Target, a nuclear transport factor 2 family protein from Pseudomonadota: MSLSQIVRGIYEAFGRRDVGHILGRLAPDVRWEQPAQSVDAPWLASRTGRAAVGEFFASLGALDFRQFQVTAVIEGGNIVIALVDVEFVVKANGRTVVDQDEVHIWRFDDAGLVTQFRHRLDTHKHALAVA

Starting design, a 93-residue minibinder: GESKILKIIREYLSEDLSDEEYPLLIALAFIYGENVNDEFRKIIWKPVFEIAEKFSSIDIDKEELEFLSYEEKKERYKKYLKENGIKISLNRN

The site lay mainly on the target's strands, where Ile74, Ile79, Ile81, Val103 and Ile105 formed a hydrophobic surface bordered by Asp99, Arg107 and Arg120. The binder laid its first two helices on this surface and paired a short strand with the target's backbone around Val73. No experiments were involved: all structures and binding effects were computed predictions.

The first mutant combined Glu20Ser, Ile31Val and Asn91Tyr. Glu20 had no stable contact, Ile31 touched target Ile74, and Asn91 hydrogen-bonded to the backbone of target Val70 and Thr71. Carrying these substitutions, the binder was predicted to bind better, and it became the baseline. Val31 stayed on Ile74. Tyr91 kept the Thr71 bond, spread over target Val70 through Val73, and replaced binder Ser89 in hydrogen-bonding to target Arg8. The ring's broader coverage probably helped, although its effect was not isolated.

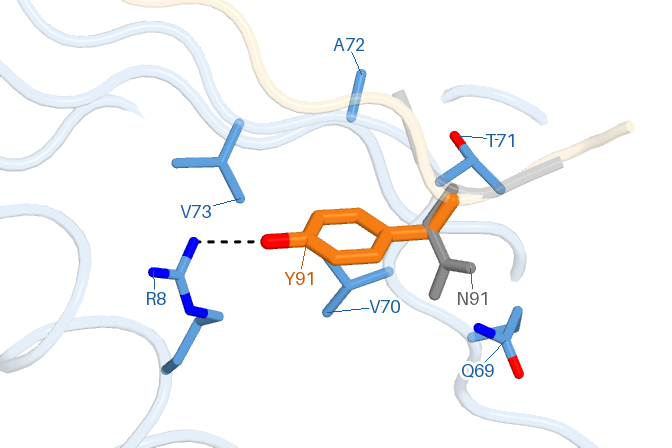
Asn91Tyr beside target Arg8 and Val70 through Val73, with the old side chain gray, the new one orange and target residues blue. Dashes in these pictures mark polar contacts in a single prediction; the text goes by what most predictions agree on, which may be fewer bonds.

Ile8Gln and Ile86Phe came next. Ile8 had rested on target Val103 and Arg120, while Ile86 only grazed target Ile74 through Gly76. With both in place, predicted binding fell. Phe86 reached Gly76, but Gln8 hardly engaged its neighbors, and binder Glu11 lost a salt bridge to Arg120. A polar amide was probably a poor partner for Val103.

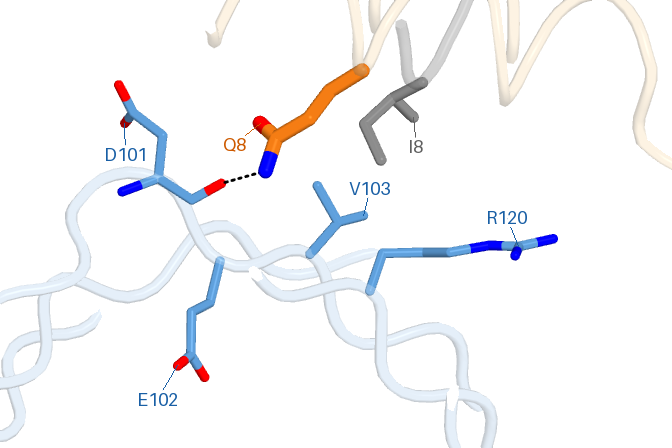
Ile8Gln near target Val103 and Arg120, with the old binder overlaid on the new pose.

Leu24Ala shortened a side chain that lay against target Gly76 and Ile79. Grafting it onto the baseline improved the modelled grip, and it was kept. Ala24 still touched Ile79, and binder Leu28 gained contact with target Ile81. The smaller residue may have let the second helix settle more comfortably.

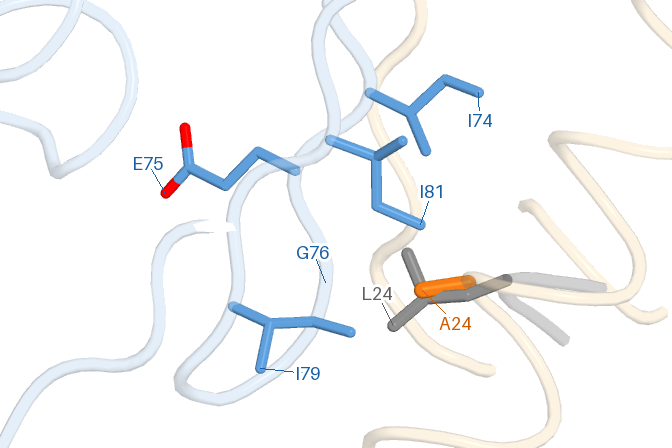
Leu24Ala near target Gly76, Ile79 and Ile81.

Leu17Arg, Glu21Lys and Ala27Gly were tested together. Leu17 had brushed target Arg107, Glu21 formed a salt bridge with that arginine while lying on target Ile79, and Ala27 touched target Ile74. This mutant was computed to bind less well than the baseline. The salt bridge vanished, Arg17 found no lasting partner, and Gly27 scarcely reached Ile74. Placing positive charges near Arg107 was a plausible cause.

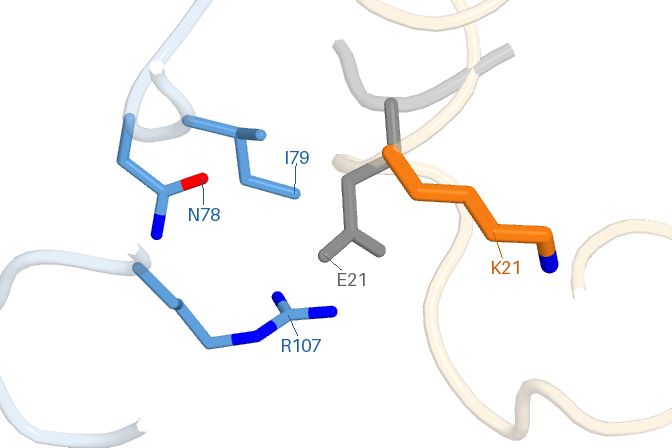
Glu21Lys near target Ile79 and Arg107.

Glu21Leu changed only the residue that contacted target Ile79 and Arg107. With it in place, predicted binding fell sharply. Leu21 still covered Ile79 but could not pair with Arg107, and binder Ile5 lost its contacts with target Leu83 and Asp101. A new hydrogen bond from binder Ser18 to Arg107 apparently could not replace the charged pair.

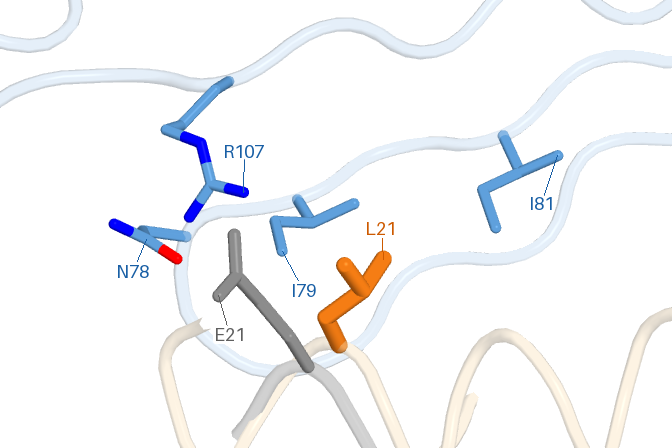
Glu21Leu near target Ile79, Ile81 and Arg107.

Glu21Pro replaced the same partner of target Arg107 and came with Lys87Arg, at a residue whose backbone bonded to target Glu75. Grafting the pair onto the baseline greatly loosened the modelled grip. Arg87 added a salt bridge to Glu75 and a hydrogen bond to target Ser2, but Pro21 made only faint contact. The lost acid, and perhaps proline's strain on the helix, seemed to outweigh those gains.

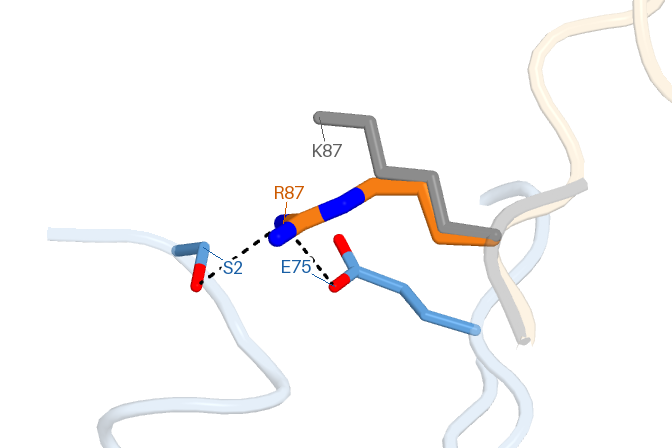
Lys87Arg near target Ser2 and Glu75.

Another mutant combined Ile5Phe, Ser18Gly and Glu21Asp. Ile5 had sat against target Leu83 and Asp101, Ser18 skimmed target Asn78, and Glu21 contacted target Ile79 and Arg107. Carrying all three, the binder was predicted to be severely impaired. Asp21 kept the salt bridge but left Ile79, and neither Phe5 nor Gly18 held a contact. Keeping the charge was not sufficient here, possibly because the ring fitted poorly at position 5.

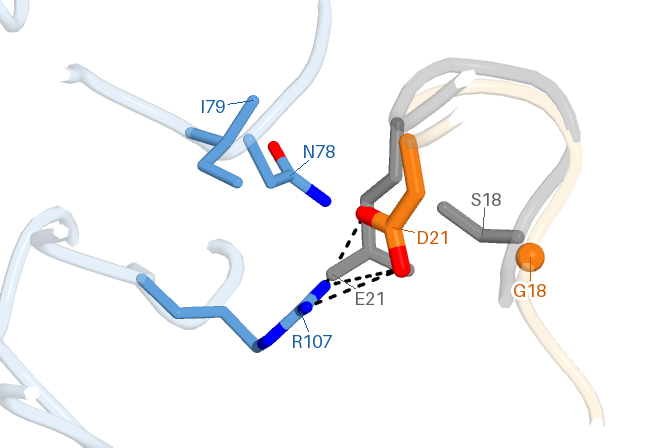
Glu21Asp and Ser18Gly near target Asn78, Ile79 and Arg107.

Ile5Leu and Leu25Phe altered the residue on target Leu83 and Asp101 and one that just reached target Ile81. With these in place, predicted binding rose, giving a new baseline. Leu5 preserved the old contacts, while Phe25 extended across target Ile79, Ile81 and Ile105. The ring probably filled unused space over these isoleucines, though Leu5 may also have contributed.

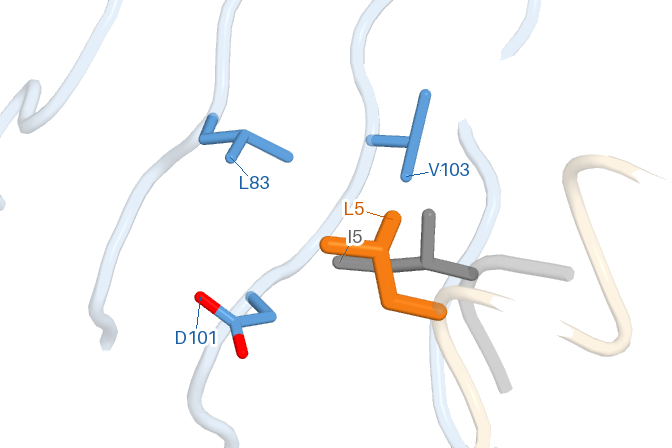
Ile5Leu near target Leu83, Asp101 and Val103.

Ala29Gly affected a residue in the second helix with no stable target contact. Grafting it onto the baseline loosened the modelled grip considerably. Gly29 also stayed clear of the target, but binder Leu5 lost target Leu83 and binder Tyr12 lost target Arg120. Glycine tends to destabilize helices, so the effect may have passed through the binder's own fold.

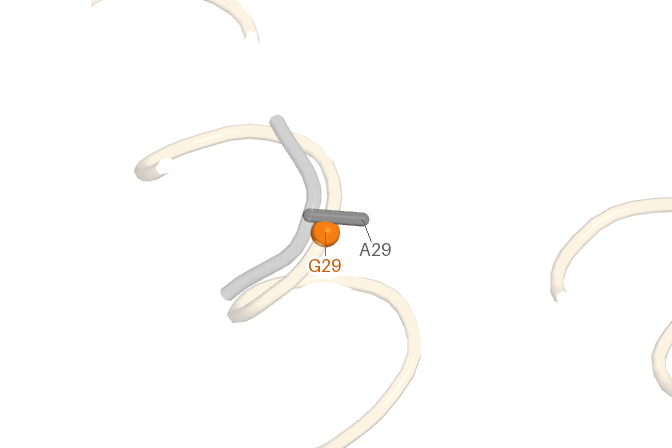
Ala29Gly, with no target residue close enough to draw.

Glu21Val and Phe25Trp replaced the partner of target Arg107 and the ring over target Ile79, Ile81 and Ile105. The resulting binder was computed to bind far less well. Val21 touched Ile79 without a salt bridge, and Trp25 retained only Ile105. Both the missing charge and an oversized ring could have been responsible.

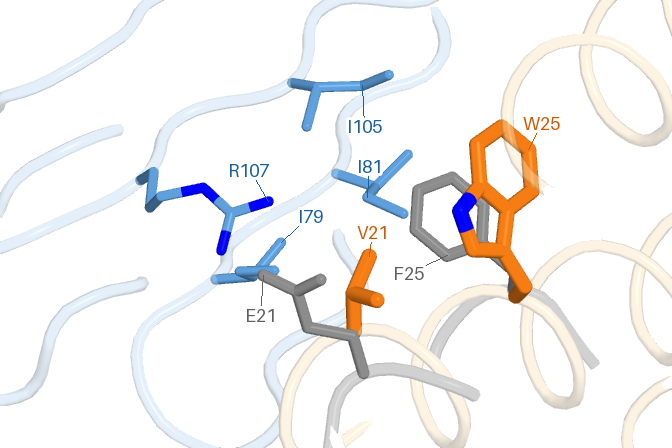
Phe25Trp and Glu21Val near target Ile79, Ile81, Ile105 and Arg107.

Tyr12Asp was paired with Ile86Arg. Tyr12 had lain against target Ile105, Arg118 and Arg120, whereas Ile86 was in marginal contact around target Glu75. With both in place, predicted binding dropped steeply. The complex could not be modelled reliably, so new contacts were unknown. Putting a charge against Ile105 may have been costly, but Arg86 could also have been at fault.

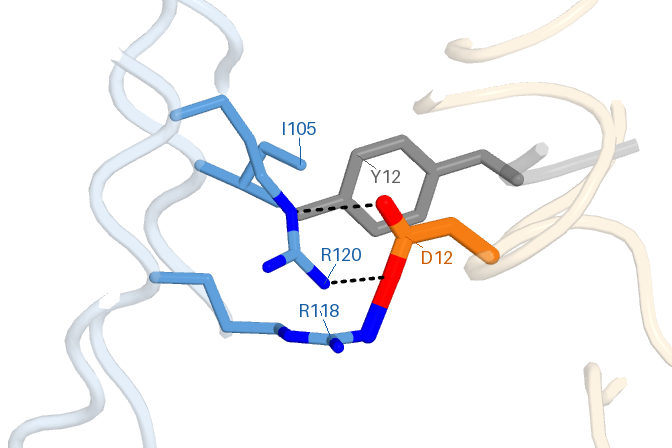
Tyr12Asp near target Ile105, Arg118 and Arg120.

Ala27Tyr enlarged a residue resting on target Ile74. Grafting it onto the baseline greatly weakened the predicted grip. No dependable binding arrangement emerged, perhaps because a ring could not fit where a methyl group had met the target.

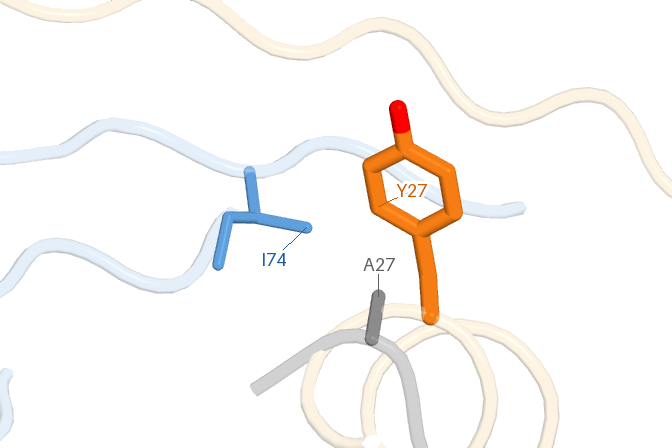
Ala27Tyr near target Ile74.

Glu21Trp and Ser89Tyr changed the acid on target Ile79 and Arg107 and a strand residue bonded to the backbone of target Val73. Carrying them, the binder was predicted to be much weaker. Tyr89 kept its backbone bond and touched target Ser4. Trp21 reached target Ile79 and Ile105, but the salt bridge disappeared and binder Phe25 lost target Ile79 and Ile81, suggesting that the rings competed for space.

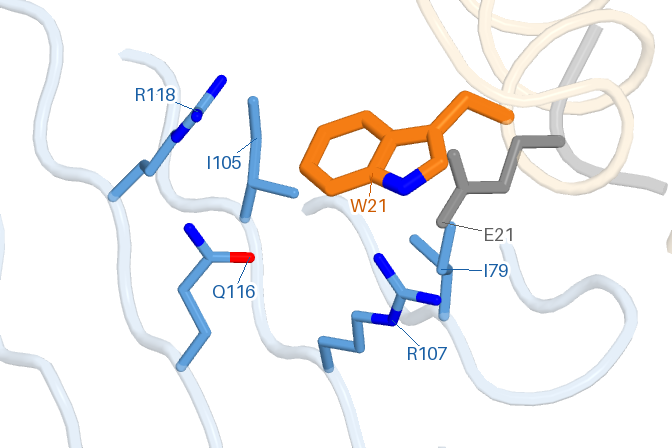
Glu21Trp near target Ile79, Ile105 and Arg107.

Glu21Asp returned alongside Phe25Val, shortening both the partner of target Arg107 and the residue over target Ile79, Ile81 and Ile105. With this pair, computed binding fell a long way. Asp21 held both Ile79 and the salt bridge, while Val25 had no steady contact. Uncovering the isoleucines was therefore the likelier cause.

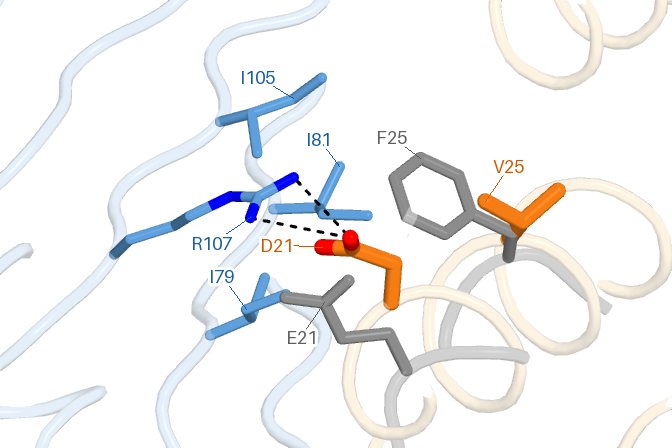
Glu21Asp and Phe25Val near target Ile79, Ile81, Ile105 and Arg107.

Leu5Phe, Glu15Asp and Ile86Arg were then combined. Leu5 had touched target Leu83 and Asp101, Glu15 paired with target Arg118, and Ile86 sat loosely near target Glu75. Grafting them onto the baseline loosened the predicted grip severely. The binder's placement was too uncertain for contacts to explain this, although Phe5 and Arg86 had each appeared in an earlier, much weaker prediction.

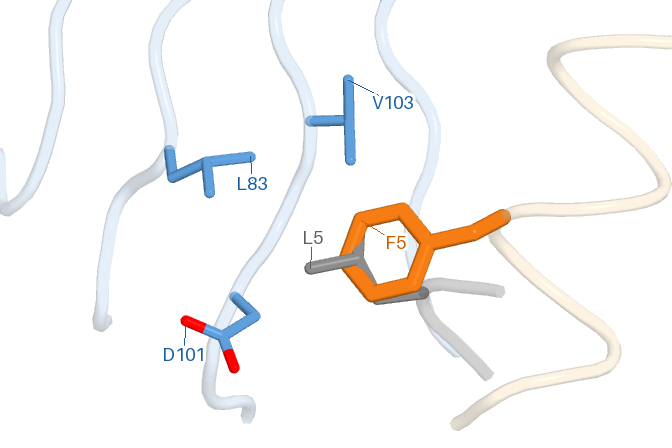
Leu5Phe near target Leu83, Asp101 and Val103.

Tyr12Trp enlarged the ring against target Ile105, Arg118 and Arg120. Carrying it, the binder was predicted to bind far worse. Trp12 kept only Ile105, and binder Leu5 lost target Leu83. The bulkier ring may have displaced the first helix.

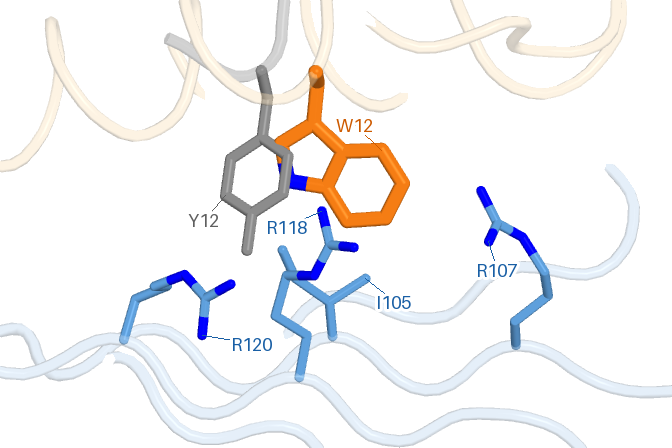
Tyr12Trp near target Ile105, Arg118 and Arg120.

Tyr12Leu came with Tyr91Phe. Tyr12 had contacted target Ile105, Arg118 and Arg120, and Tyr91 covered target Val70 through Val73 while hydrogen-bonding to target Arg8. With both in place, predicted binding rose, and they were kept. Leu12 held Ile105 and Arg120, and Phe91 retained its strand contacts without Arg8. New salt bridges joined binder Glu15 to Arg120 and binder Arg92 to target Asp85. Leucine may have made room around Arg120 while staying hydrophobic, but the two substitutions were not separated.

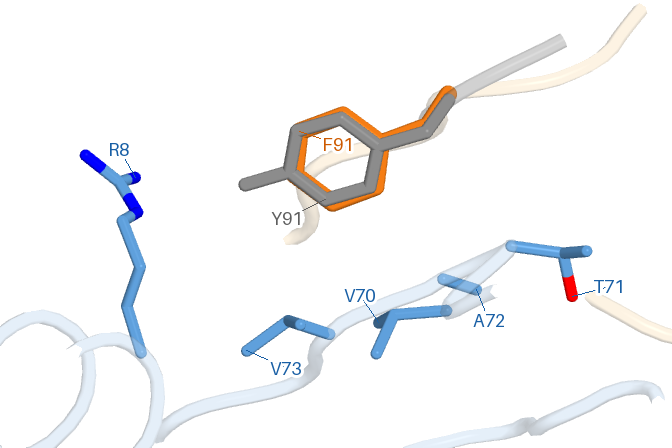
Tyr91Phe near target Arg8 and Val70 through Val73.

This mutant was the best overall, with a confidently modelled interface and far better predicted binding than the start. It carried Ile5Leu, Tyr12Leu, Glu20Ser, Leu24Ala, Leu25Phe, Ile31Val and Asn91Phe.

Final design: GESKLLKIIRELLSEDLSDSEYPAFIALAFVYGENVNDEFRKIIWKPVFEIAEKFSSIDIDKEELEFLSYEEKKERYKKYLKENGIKISLFRN

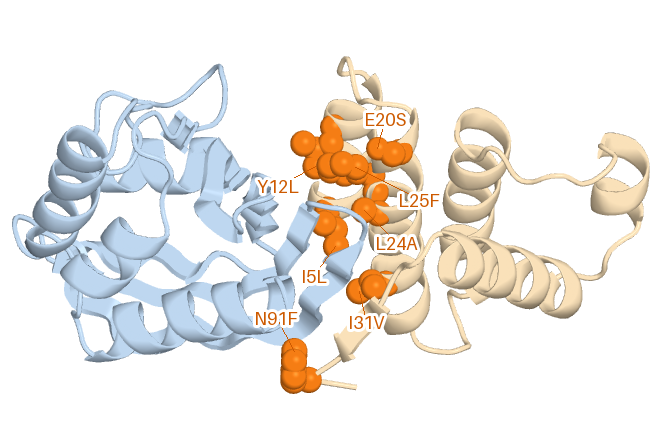
The final complex, with the target pale blue, the binder pale orange and side chains that differ from the start as orange spheres.

The predictions favored closely fitted hydrophobic side chains at the center: binder Leu5 on target Leu83, Ile8 on target Val103, Leu12 on target Ile105, Phe25 on target Ile81 and Ile105, and Ala27, Leu28 and Val31 around target Ile74. Alanine suited binder positions 24 and 29. The binder's strand paired with the target backbone, followed by an aromatic residue at position 91 over target Val70 through Val73.

At the rim, the favored designs placed binder Glu21 against target Arg107, binder Glu11 and Glu15 by target Arg120 and Arg118, and binder Lys4 and Arg92 against target Asp99 and Asp85. The predictions argued against removing the acid at binder position 21, tryptophan at 12, tyrosine at 27 and glycine at 29. Less certainly, because other substitutions accompanied them, they also disfavored phenylalanine at 5, polar residues at 8 or 12, valine or tryptophan at 25, and arginine at 86.